The binder covers a surface of a bacterial GIY-YIG domain-containing protein where helices and loops meet short stretches of strand. Part of this surface is rich in lysine and arginine, and beside it lies a patch of aromatic side chains.

The target sequence is: MKCYYTYIITNRKSGTIYTGMTNDLAVRIYQHKQKLVPGFSKKYNLNKLVWFEEHRTPQDAIDREKQIKGWKRYKKIALIEEMNPQWMDLYKGLF

The starting binder is an antibody Fv: VH: QVQLVQSGAEVKKPGASVKVSCKASGYTFTDYTIHWVRQAPGQGLEWMGYILPRDDDIKYNEKFRGKATMTSDTSASTAYMELSSLRSDDTAVYYCARTVPYGDYLGYWGQGTTVTVSS VL: DIVMTQSPSTLSASVGDRVTITCKASQDGGIVLAWYQQKPGKAPKLLISDAKYLESGVPSRFSGSGSGTEFTLTISSLQPDDFATYFCQQTYSPVETFGQGTKLEIK

A model of the two together, with the target as the first chain:
């Protein structure tokens, strides 16, 4: 069964955050870490995975991404800290 | 390219109301908050509040609660701010602004709407 | 509400000078601070996000630093185009606040 992901990356605890979506979370985070994703995340060196959510459909992941992007920062921080209160890089846990 | 175009200047008498519009283009209107910022003549910037059109999430600075009403029309990609019971100290430039995608900072600004309240 | 206090309120300087503007927050908000430039009759322009990140198109003579309750904006070599009013803004809390502004004038 194919899975889709909404995710949040950062550069440090309480730092700059970015929301994205992908159909392959491990590959996408690797691309971020290698600065292979052009634009905002490359500019601010955002490569630490601090939150993610699995979805059954691409539309569900897209809708969640749009919802979270529109949130004020304090709501995004609350979402991250519910799953990951210590802001651990969750990347290695994907394997 | 993101643009916010506001309605033109208004001259009003005390007790009237005014509705300022802010038409957005160049992005998906429902994805970002629209903020309203006031600047009285010779003064600094005052944050009035925001609206997130997707959810109708609205937050007012308490100073403007009951004075300002923020709404949006998704089909027209337009945010509105209505000021009621105008007084001379409501004379100011009113800006709409949209946040940047990476934080709650105002990266895109309308040109401002001057509202003058005089008898 | 988080109160943002800027200093100085007015700063006179010459072209080529290094200038520093300070913004103090009444509460610790981490790095959640922006700097804006405003010229007379114009809308504000975002210069710096998250305390230190220059926005696209902002000259490298501008820099920001700080975290928690104390933040600075520095212009390393003042140019004629830099004479303006500067505002800090915190957006850590749901109720956002600006500093009162610093007017940078030519000496």
């Amino acid at each position: 069964m194919k899975c889709y992901y909404t995710y949040i990356i950062t550069n440090r605890k309480s730092g700059t955050i970015y929301t994205g979506m992908t159909n392959d979370l491990a590959v996408r985070i690797y691309q971020h870490k290698q600065k292979l994703v052009p634009g905002f995340s490359k500019k601010y060196n955002l490569n630490k995975l601090v939150w993610f959510e699995e979805h059954r459909t691409p539309q569900d992941a897209i809708d969640r991404e749009k919802q979270i992007k529109g949130w004020k920062r304090y709501k995004k921080i609350a979402l991250i800290e519910e799953m990951n209160p210590q802001w651990m890089d969750l990347y290695k846990g994907l394997f | 390219q993101v643009q916010l175009v506001q309605s033109g200047a208004e001259v009003k008498k005390p007790g009237a109301s005014v509705k300022v519009s802010c038409k957005a283009s160049g992005y998906t209107f429902t994805d970002y908050t629209i903020h309203w910022v006031r600047q009285a003549p010779g003064q600094g910037l005052e944050w009035m509040g925001y609206i997130l059109p997707r959810d109708d999430d609205i937050k007012y600075n308490e100073k403007f609660r009951g004075k300002a009403t923020m709404t949006s029309d998704t089909s027209a990609s337009t945010a509105y701010m209505e000021l009621s019971s105008l007084r001379s100290d409501d004379t100011a430039v009113y800006y709409c602004a949209r946040t940047v995608p990476y934080g709650d900072y105002l990266g895109y600004w309308g040109q401002g709407t001057t509202v003058t309240v005089s008898s | 509400d988080i109160v943002m206090t800027q200093s100085p309120s007015t700063l006179s300087a010459s072209v080529g000078d290094r200038v520093t503007i300070t913004c103090k927050a009444s509460q610790d908000g981490g790095i959640v601070l922006a700097w804006y430039q405003q010229k007379p009759g114009k809308a504000p322009k975002l210069l710096i996000s998250d305390a230190k990140y220059l926005e696209s198109g902002v000259p490298s003579r501008f820099s920001g630093s700080g975290s928690g309750t104390e933040f600075t904006l520095t212009i390393s070599s003042l140019q004629p185009d830099d004479f303006a009013t500067y505002f800090c803004q915190q957006t850590y809390s749901p109720v956002e606040t600006f500093g009162q502004g610093t007017k940078l004038e030519i000496k």

Binder residues carry H: for the heavy chain or L: for the light chain, and target residues have no prefix. Numbering is sequential along each chain. All structures and binding effects here are computed, not measured.

## Trial 1: H:D57 and L:I31

Is there any binding penalty from H:D57→E/L:I31→E? None is predicted, and no bonus either. In CDR-H2, H:E57 keeps the salt bridge to K75 and adds a hydrogen bond to Y74. In CDR-L1, L:E31 trades contact with G15 for a salt bridge to R12. The new contacts bring no net gain, so the start remains the running best.

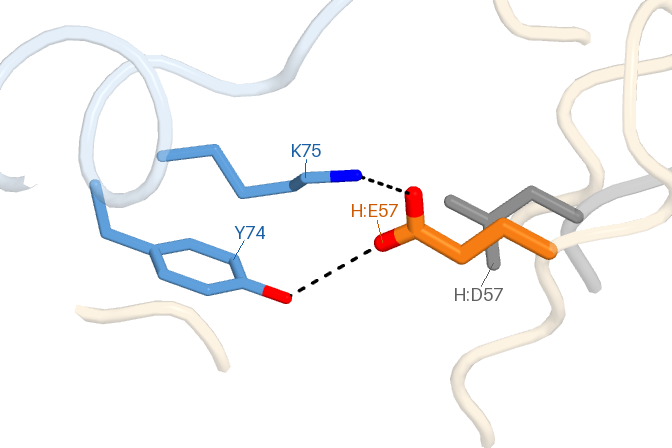
H:D57→E is shown with the old side chain gray, the new one orange, and target residues Y74 and K75 blue. In every panel, a dashed line is a polar contact in that particular model; the text counts only contacts that most of the models share.

## Trial 2: H:G103

Is binding lost with H:G103→R? No, a large gain is predicted. The CDR-H3 glycine has no lasting contact with the target, whereas arginine lies against F40 and hydrogen-bonds to Y44. Neighboring H:Y102 also gains contact with Y18. Fuller coverage of the aromatic patch probably explains the gain, and the change is carried forward.

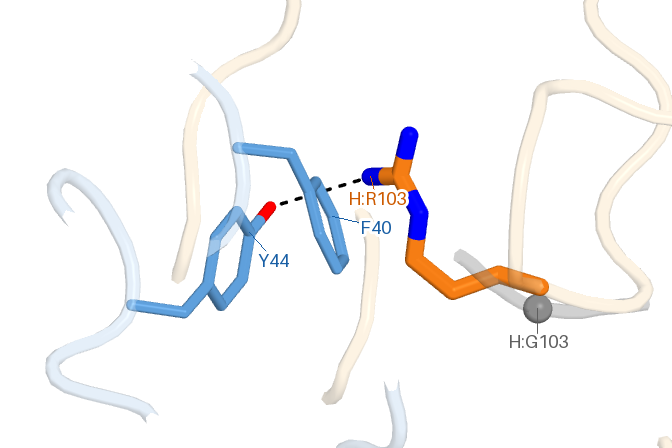
H:G103→R is shown with target residues F40 and Y44.

## Trial 3: H:R103

Is binding preserved, improved, or reduced following H:R103→Q? Preserved, by prediction. Glutamine still rests on F40 but loses the hydrogen bond to Y44, which suggests that covering F40 matters more than that bond or the positive charge. The running best keeps arginine.

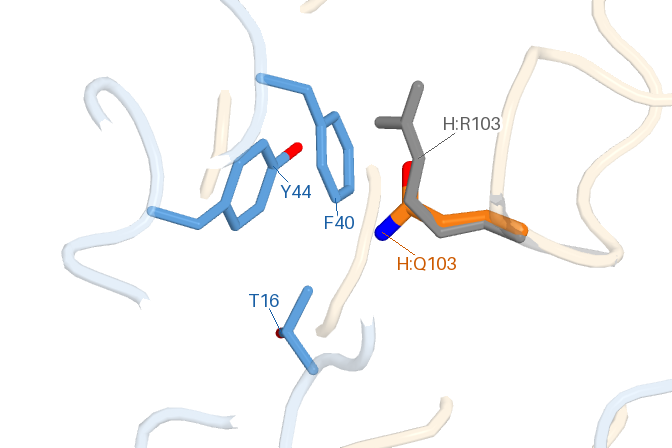
H:R103→Q is shown with target residues T16, F40 and Y44.

## Trial 4: H:H35 and H:R54

Is H:H35→Y/H:R54→Q harmful or helpful? Very harmful, as modelled. In CDR-H1, histidine's contact with K72 becomes a tyrosine hydrogen bond. In CDR-H2, arginine only grazes K66 and Q67, while glutamine settles against Q67. Hydrogen bonds also form from H:T33 to the G70 backbone and from the H:Y102 backbone to K76. These contacts do not explain the loss, and neither change is kept.

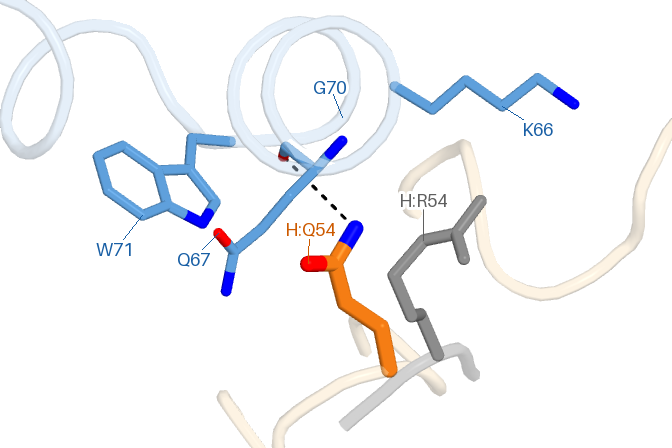
H:R54→Q is shown with target residues K66, Q67, G70 and W71.

## Trial 5: H:D57

Is there any binding penalty from H:D57→Q? Yes, a penalty is predicted. The salt bridge to K75 becomes a hydrogen bond, while H:Y50 loses its hydrogen bond to Y74 and L:I31 its contact with G15. Since glutamate is tolerated in trial 1, negative charge seems to matter more here than length. Aspartate stays.

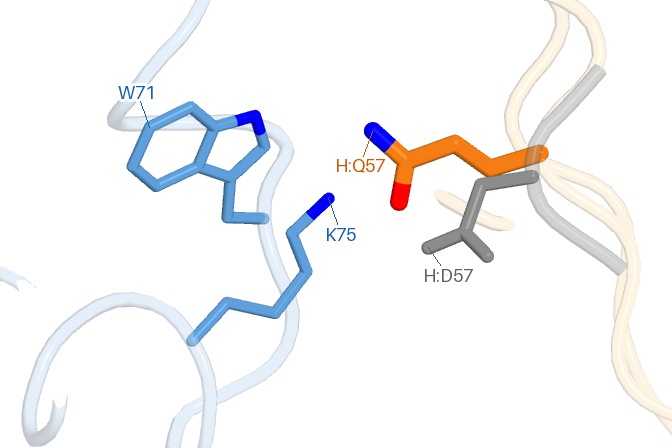
H:D57→Q is shown with target residues W71 and K75.

## Trial 6: L:E96

Is binding lost with L:E96→D? No, predicted binding improves. Both acids form a salt bridge from CDR-L3 to K72, so the contacts alone do not explain the difference. The shorter side chain may give up less freedom in holding the lysine. Aspartate joins the running best.

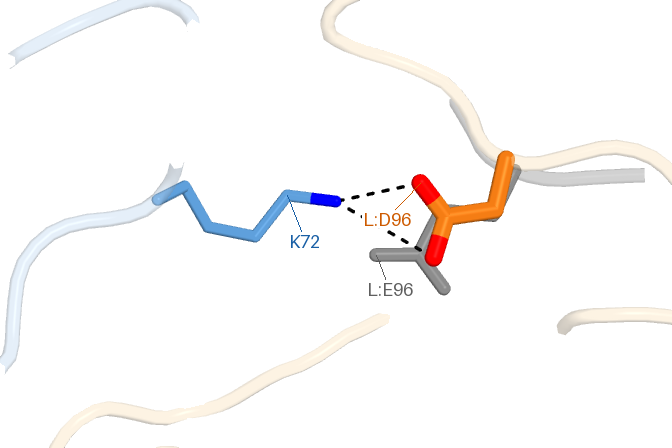
L:E96→D is shown with target residue K72.

## Trial 7: H:D31 and L:Y53

Is binding preserved, improved, or reduced following H:D31→T/L:Y53→M? Sharply reduced, in the computation. Either residue at H:31, in CDR-H1, merely brushes G70, and either at L:53, in CDR-L2, meets Y44. Methionine may fit Y44 less well than a ring does, or losing an acid may weaken attraction to this basic surface. The trial cannot separate the two, and both changes are dropped.

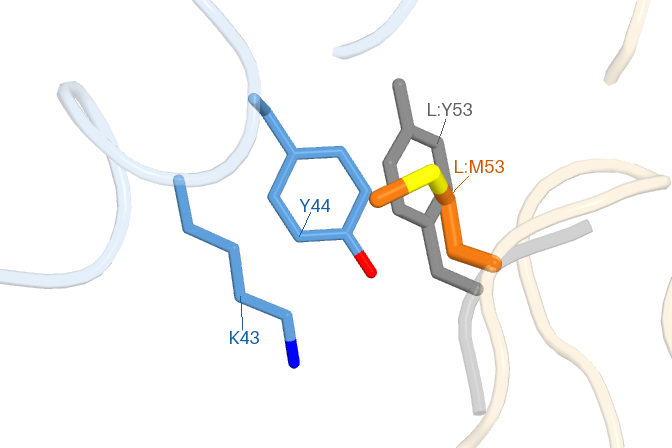
L:Y53→M is shown with target residues K43 and Y44.

## Trial 8: H:Y102 and L:G29

Is H:Y102→Q/L:G29→I harmful or helpful? Helpful, by prediction. In CDR-H3, glutamine retains tyrosine's contacts with Y18, F40 and K69. It also hydrogen-bonds to the T19 backbone, and its own backbone bonds to K76. In CDR-L1, L:29 skims S14 before and after. The new contacts are at H:102, but neither change is tested alone, so the credit goes to the pair. Both are carried forward.

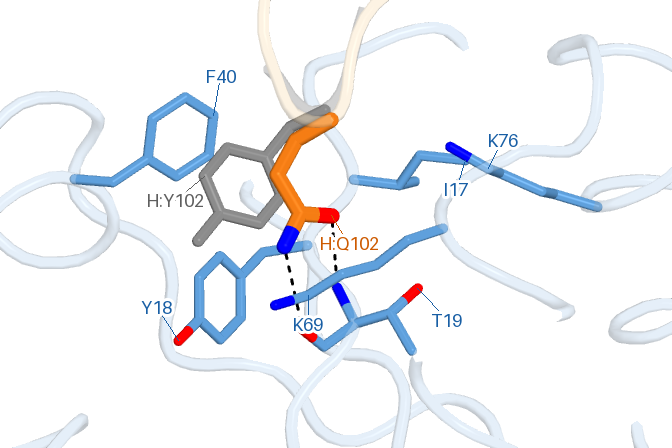
H:Y102→Q is shown with target residues including Y18, T19, F40, K69 and K76.

## Trial 9: L:V32

Is there any binding penalty from L:V32→I? None is computed, nor any bonus. The larger CDR-L1 side chain keeps contact with R73 and extends to S14 and G15, but the H:Q102 backbone loses its bond to K76. These effects may cancel, and valine stays.

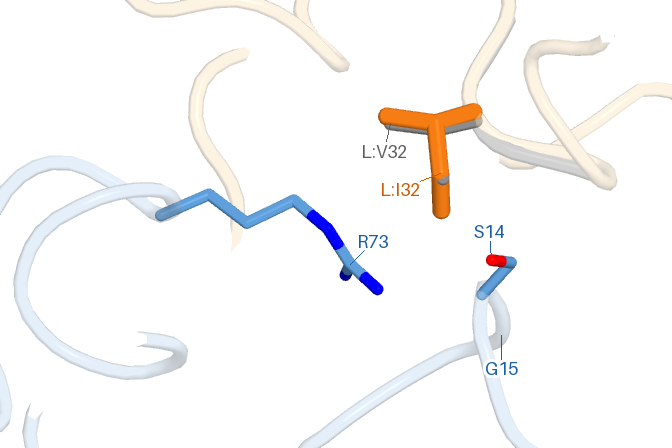
L:V32→I is shown with target residues S14, G15 and R73.

## Trial 10: H:D104

Is binding lost with H:D104→E? Yes, predicted binding declines. The CDR-H3 aspartate forms a salt bridge to K72 and a hydrogen bond to the R73 backbone. Glutamate still lies along both residues but exchanges those bonds for a salt bridge to K76, which loses its bond to the H:Q102 backbone. The extra length seems to misplace the charge, and aspartate stays.

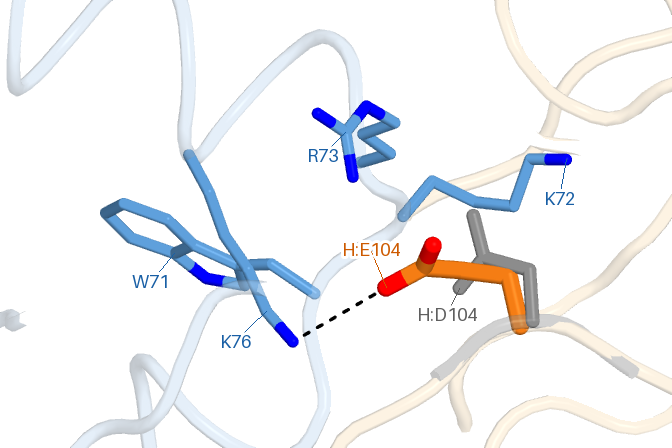
H:D104→E is shown with target residues W71, K72, R73 and K76.

## Trial 11: L:D96

Is binding preserved, improved, or reduced following L:D96→Q? Greatly reduced, as modelled. The salt bridge to K72 gives way to a hydrogen bond. H:T33 and H:H35 gain contact with K72, while H:Y50 loses its packing against Y74. Together with trial 6, this suggests that the site favors both negative charge and short reach, and glutamine offers neither. Aspartate is retained.

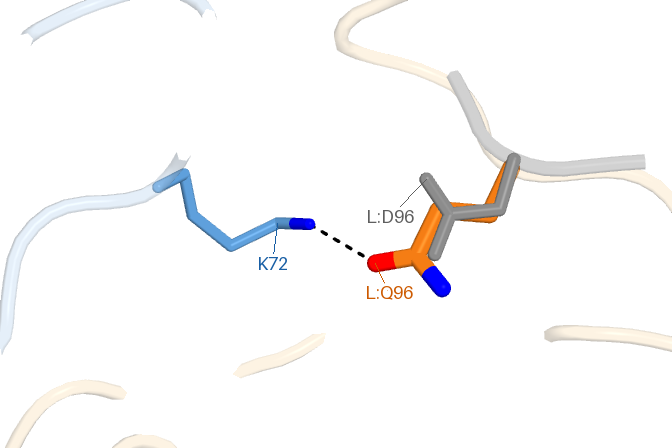
L:D96→Q is shown with target residue K72.

## Trial 12: L:D50 and L:S93

Is L:D50→L/L:S93→Q harmful or helpful? Markedly harmful, by prediction. In CDR-L2, leucine touches T16 and Y44 but cannot make aspartate's hydrogen bond to T16. In CDR-L3, glutamine loses serine's faint contact with K72. H:Y50's packing against Y74 and the H:Q102 backbone bond to K76 also disappear. The lost T16 bond is a plausible cause, though not an isolated one. Neither change is kept.

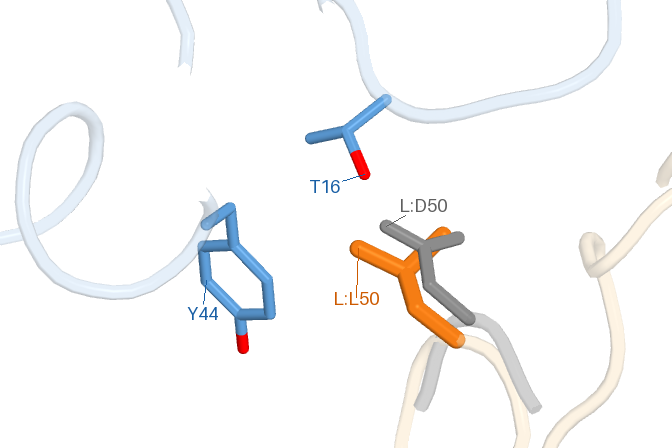
L:D50→L is shown with target residues T16 and Y44.

## Trial 13: L:Y53

Is there any binding penalty from L:Y53→F? None is expected, and no bonus either. Both rings lie against Y44, so the hydroxyl appears dispensable. This fits the idea that the ring matters in trial 7, without proving it. The running best keeps tyrosine.

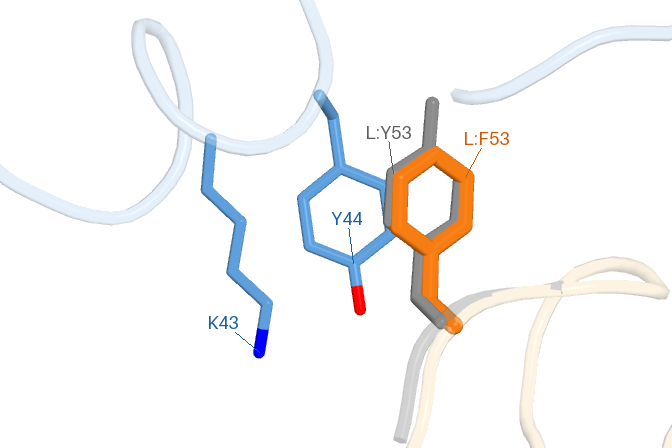
L:Y53→F is shown with target residues K43 and Y44.

## Trial 14: H:Q102

Is binding lost with H:Q102→N? No, it is predicted to hold. The shorter amide keeps contact with Y18 and F40 but gives up K69 and the hydrogen bonds to T19 and K76. Those bonds therefore seem unnecessary, which cautions against crediting them for trial 8. Glutamine stays.

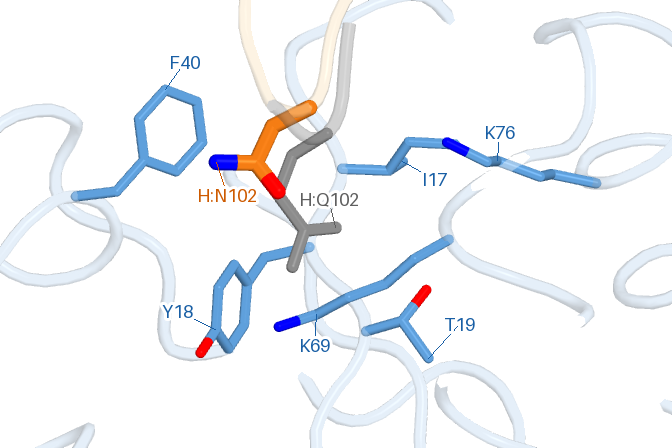
H:Q102→N is shown with target residues including Y18, T19, F40, K69 and K76.

## Trial 15: H:R54 and H:R103

Is binding preserved, improved, or reduced following H:R54→Y/H:R103→E? Much reduced, in the computation. H:Y54 rests on Q67, which arginine only grazes. H:E103 keeps contact with F40 and swaps the Y44 hydrogen bond for a salt bridge to R73. Elsewhere, H:Y50 and H:K59 lose their packing against Y74, and L:I31 loses its backbone bond to S14. This wider disturbance may outweigh the new salt bridge, and either change could cause it. Both are dropped.

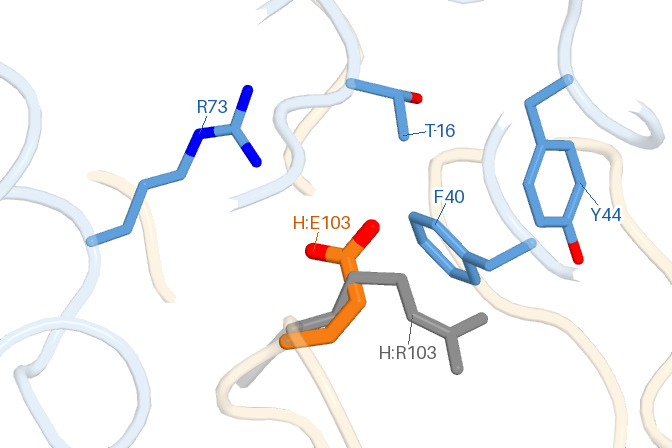
H:R103→E is shown with target residues T16, F40, Y44 and R73.

## Trial 16: H:L52

Is H:L52→I harmful or helpful? Harmful, as modelled. The CDR-H2 leucine covers G70 and W71, whereas isoleucine reaches only W71, and H:K59 loses contact with Y74. New hydrogen bonds from H:T33 to the G70 backbone and from H:D55 to W71 do not compensate, nor does H:H35 meeting K72. Leucine's shape probably fits better over the glycine, and it is retained.

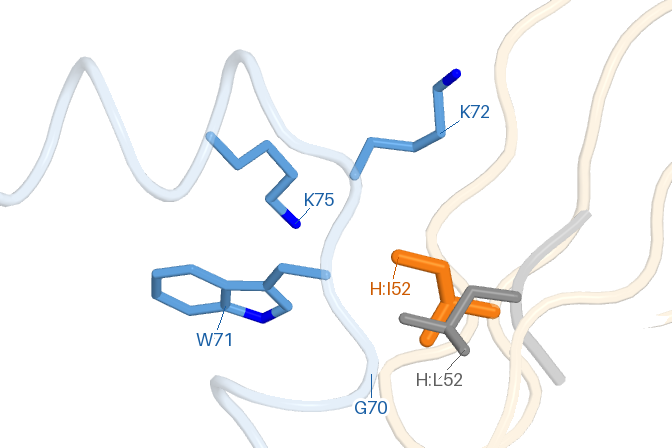
H:L52→I is shown with target residues G70, W71, K72 and K75.

## The overall best

The overall best carries H:Y102→Q/H:G103→R/L:G29→I/L:E96→D. It is predicted to bind far better than the start, and its interface is modelled with confidence.

Its sequence is: VH: QVQLVQSGAEVKKPGASVKVSCKASGYTFTDYTIHWVRQAPGQGLEWMGYILPRDDDIKYNEKFRGKATMTSDTSASTAYMELSSLRSDDTAVYYCARTVPQRDYLGYWGQGTTVTVSS VL: DIVMTQSPSTLSASVGDRVTITCKASQDIGIVLAWYQQKPGKAPKLLISDAKYLESGVPSRFSGSGSGTEFTLTISSLQPDDFATYFCQQTYSPVDTFGQGTKLEIK

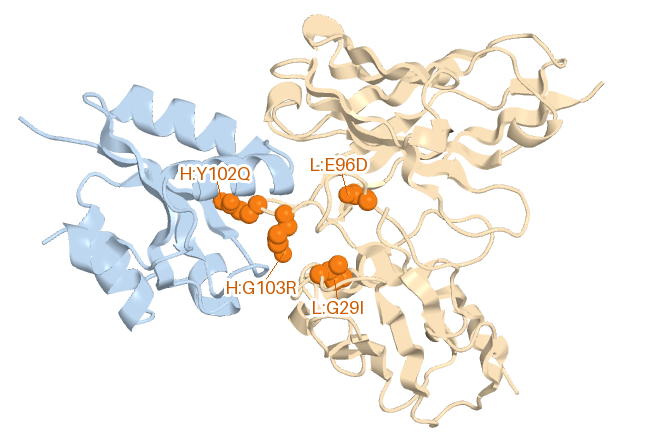
The whole final complex is shown with the target pale blue, the binder pale orange, and side chains that differ from the start as orange spheres.

## What this target wants

Against the basic stretch, the predictions favor well-placed acids: aspartates at L:96 and H:104 for K72, and aspartate or probably glutamate at H:57 for K75. Nearby, they favor leucine at H:52 over G70 and W71.

At the aromatic patch, they favor a side chain at H:103 that reaches F40, with arginine and glutamine about equal. Either glutamine or asparagine serves at H:102, and either tyrosine or phenylalanine at L:53.

The predictions argue against glutamine in place of the acids at H:57 and L:96, longer acids at H:104 and L:96, glycine at H:103, and isoleucine at H:52. Paired changes suggest, less firmly, keeping L:D50, H:R54 and a ring at L:53. Several predicted losses also disturb the contacts of H:Y50 or H:K59 with Y74, so these appear worth protecting, even when a change offers a new bond elsewhere.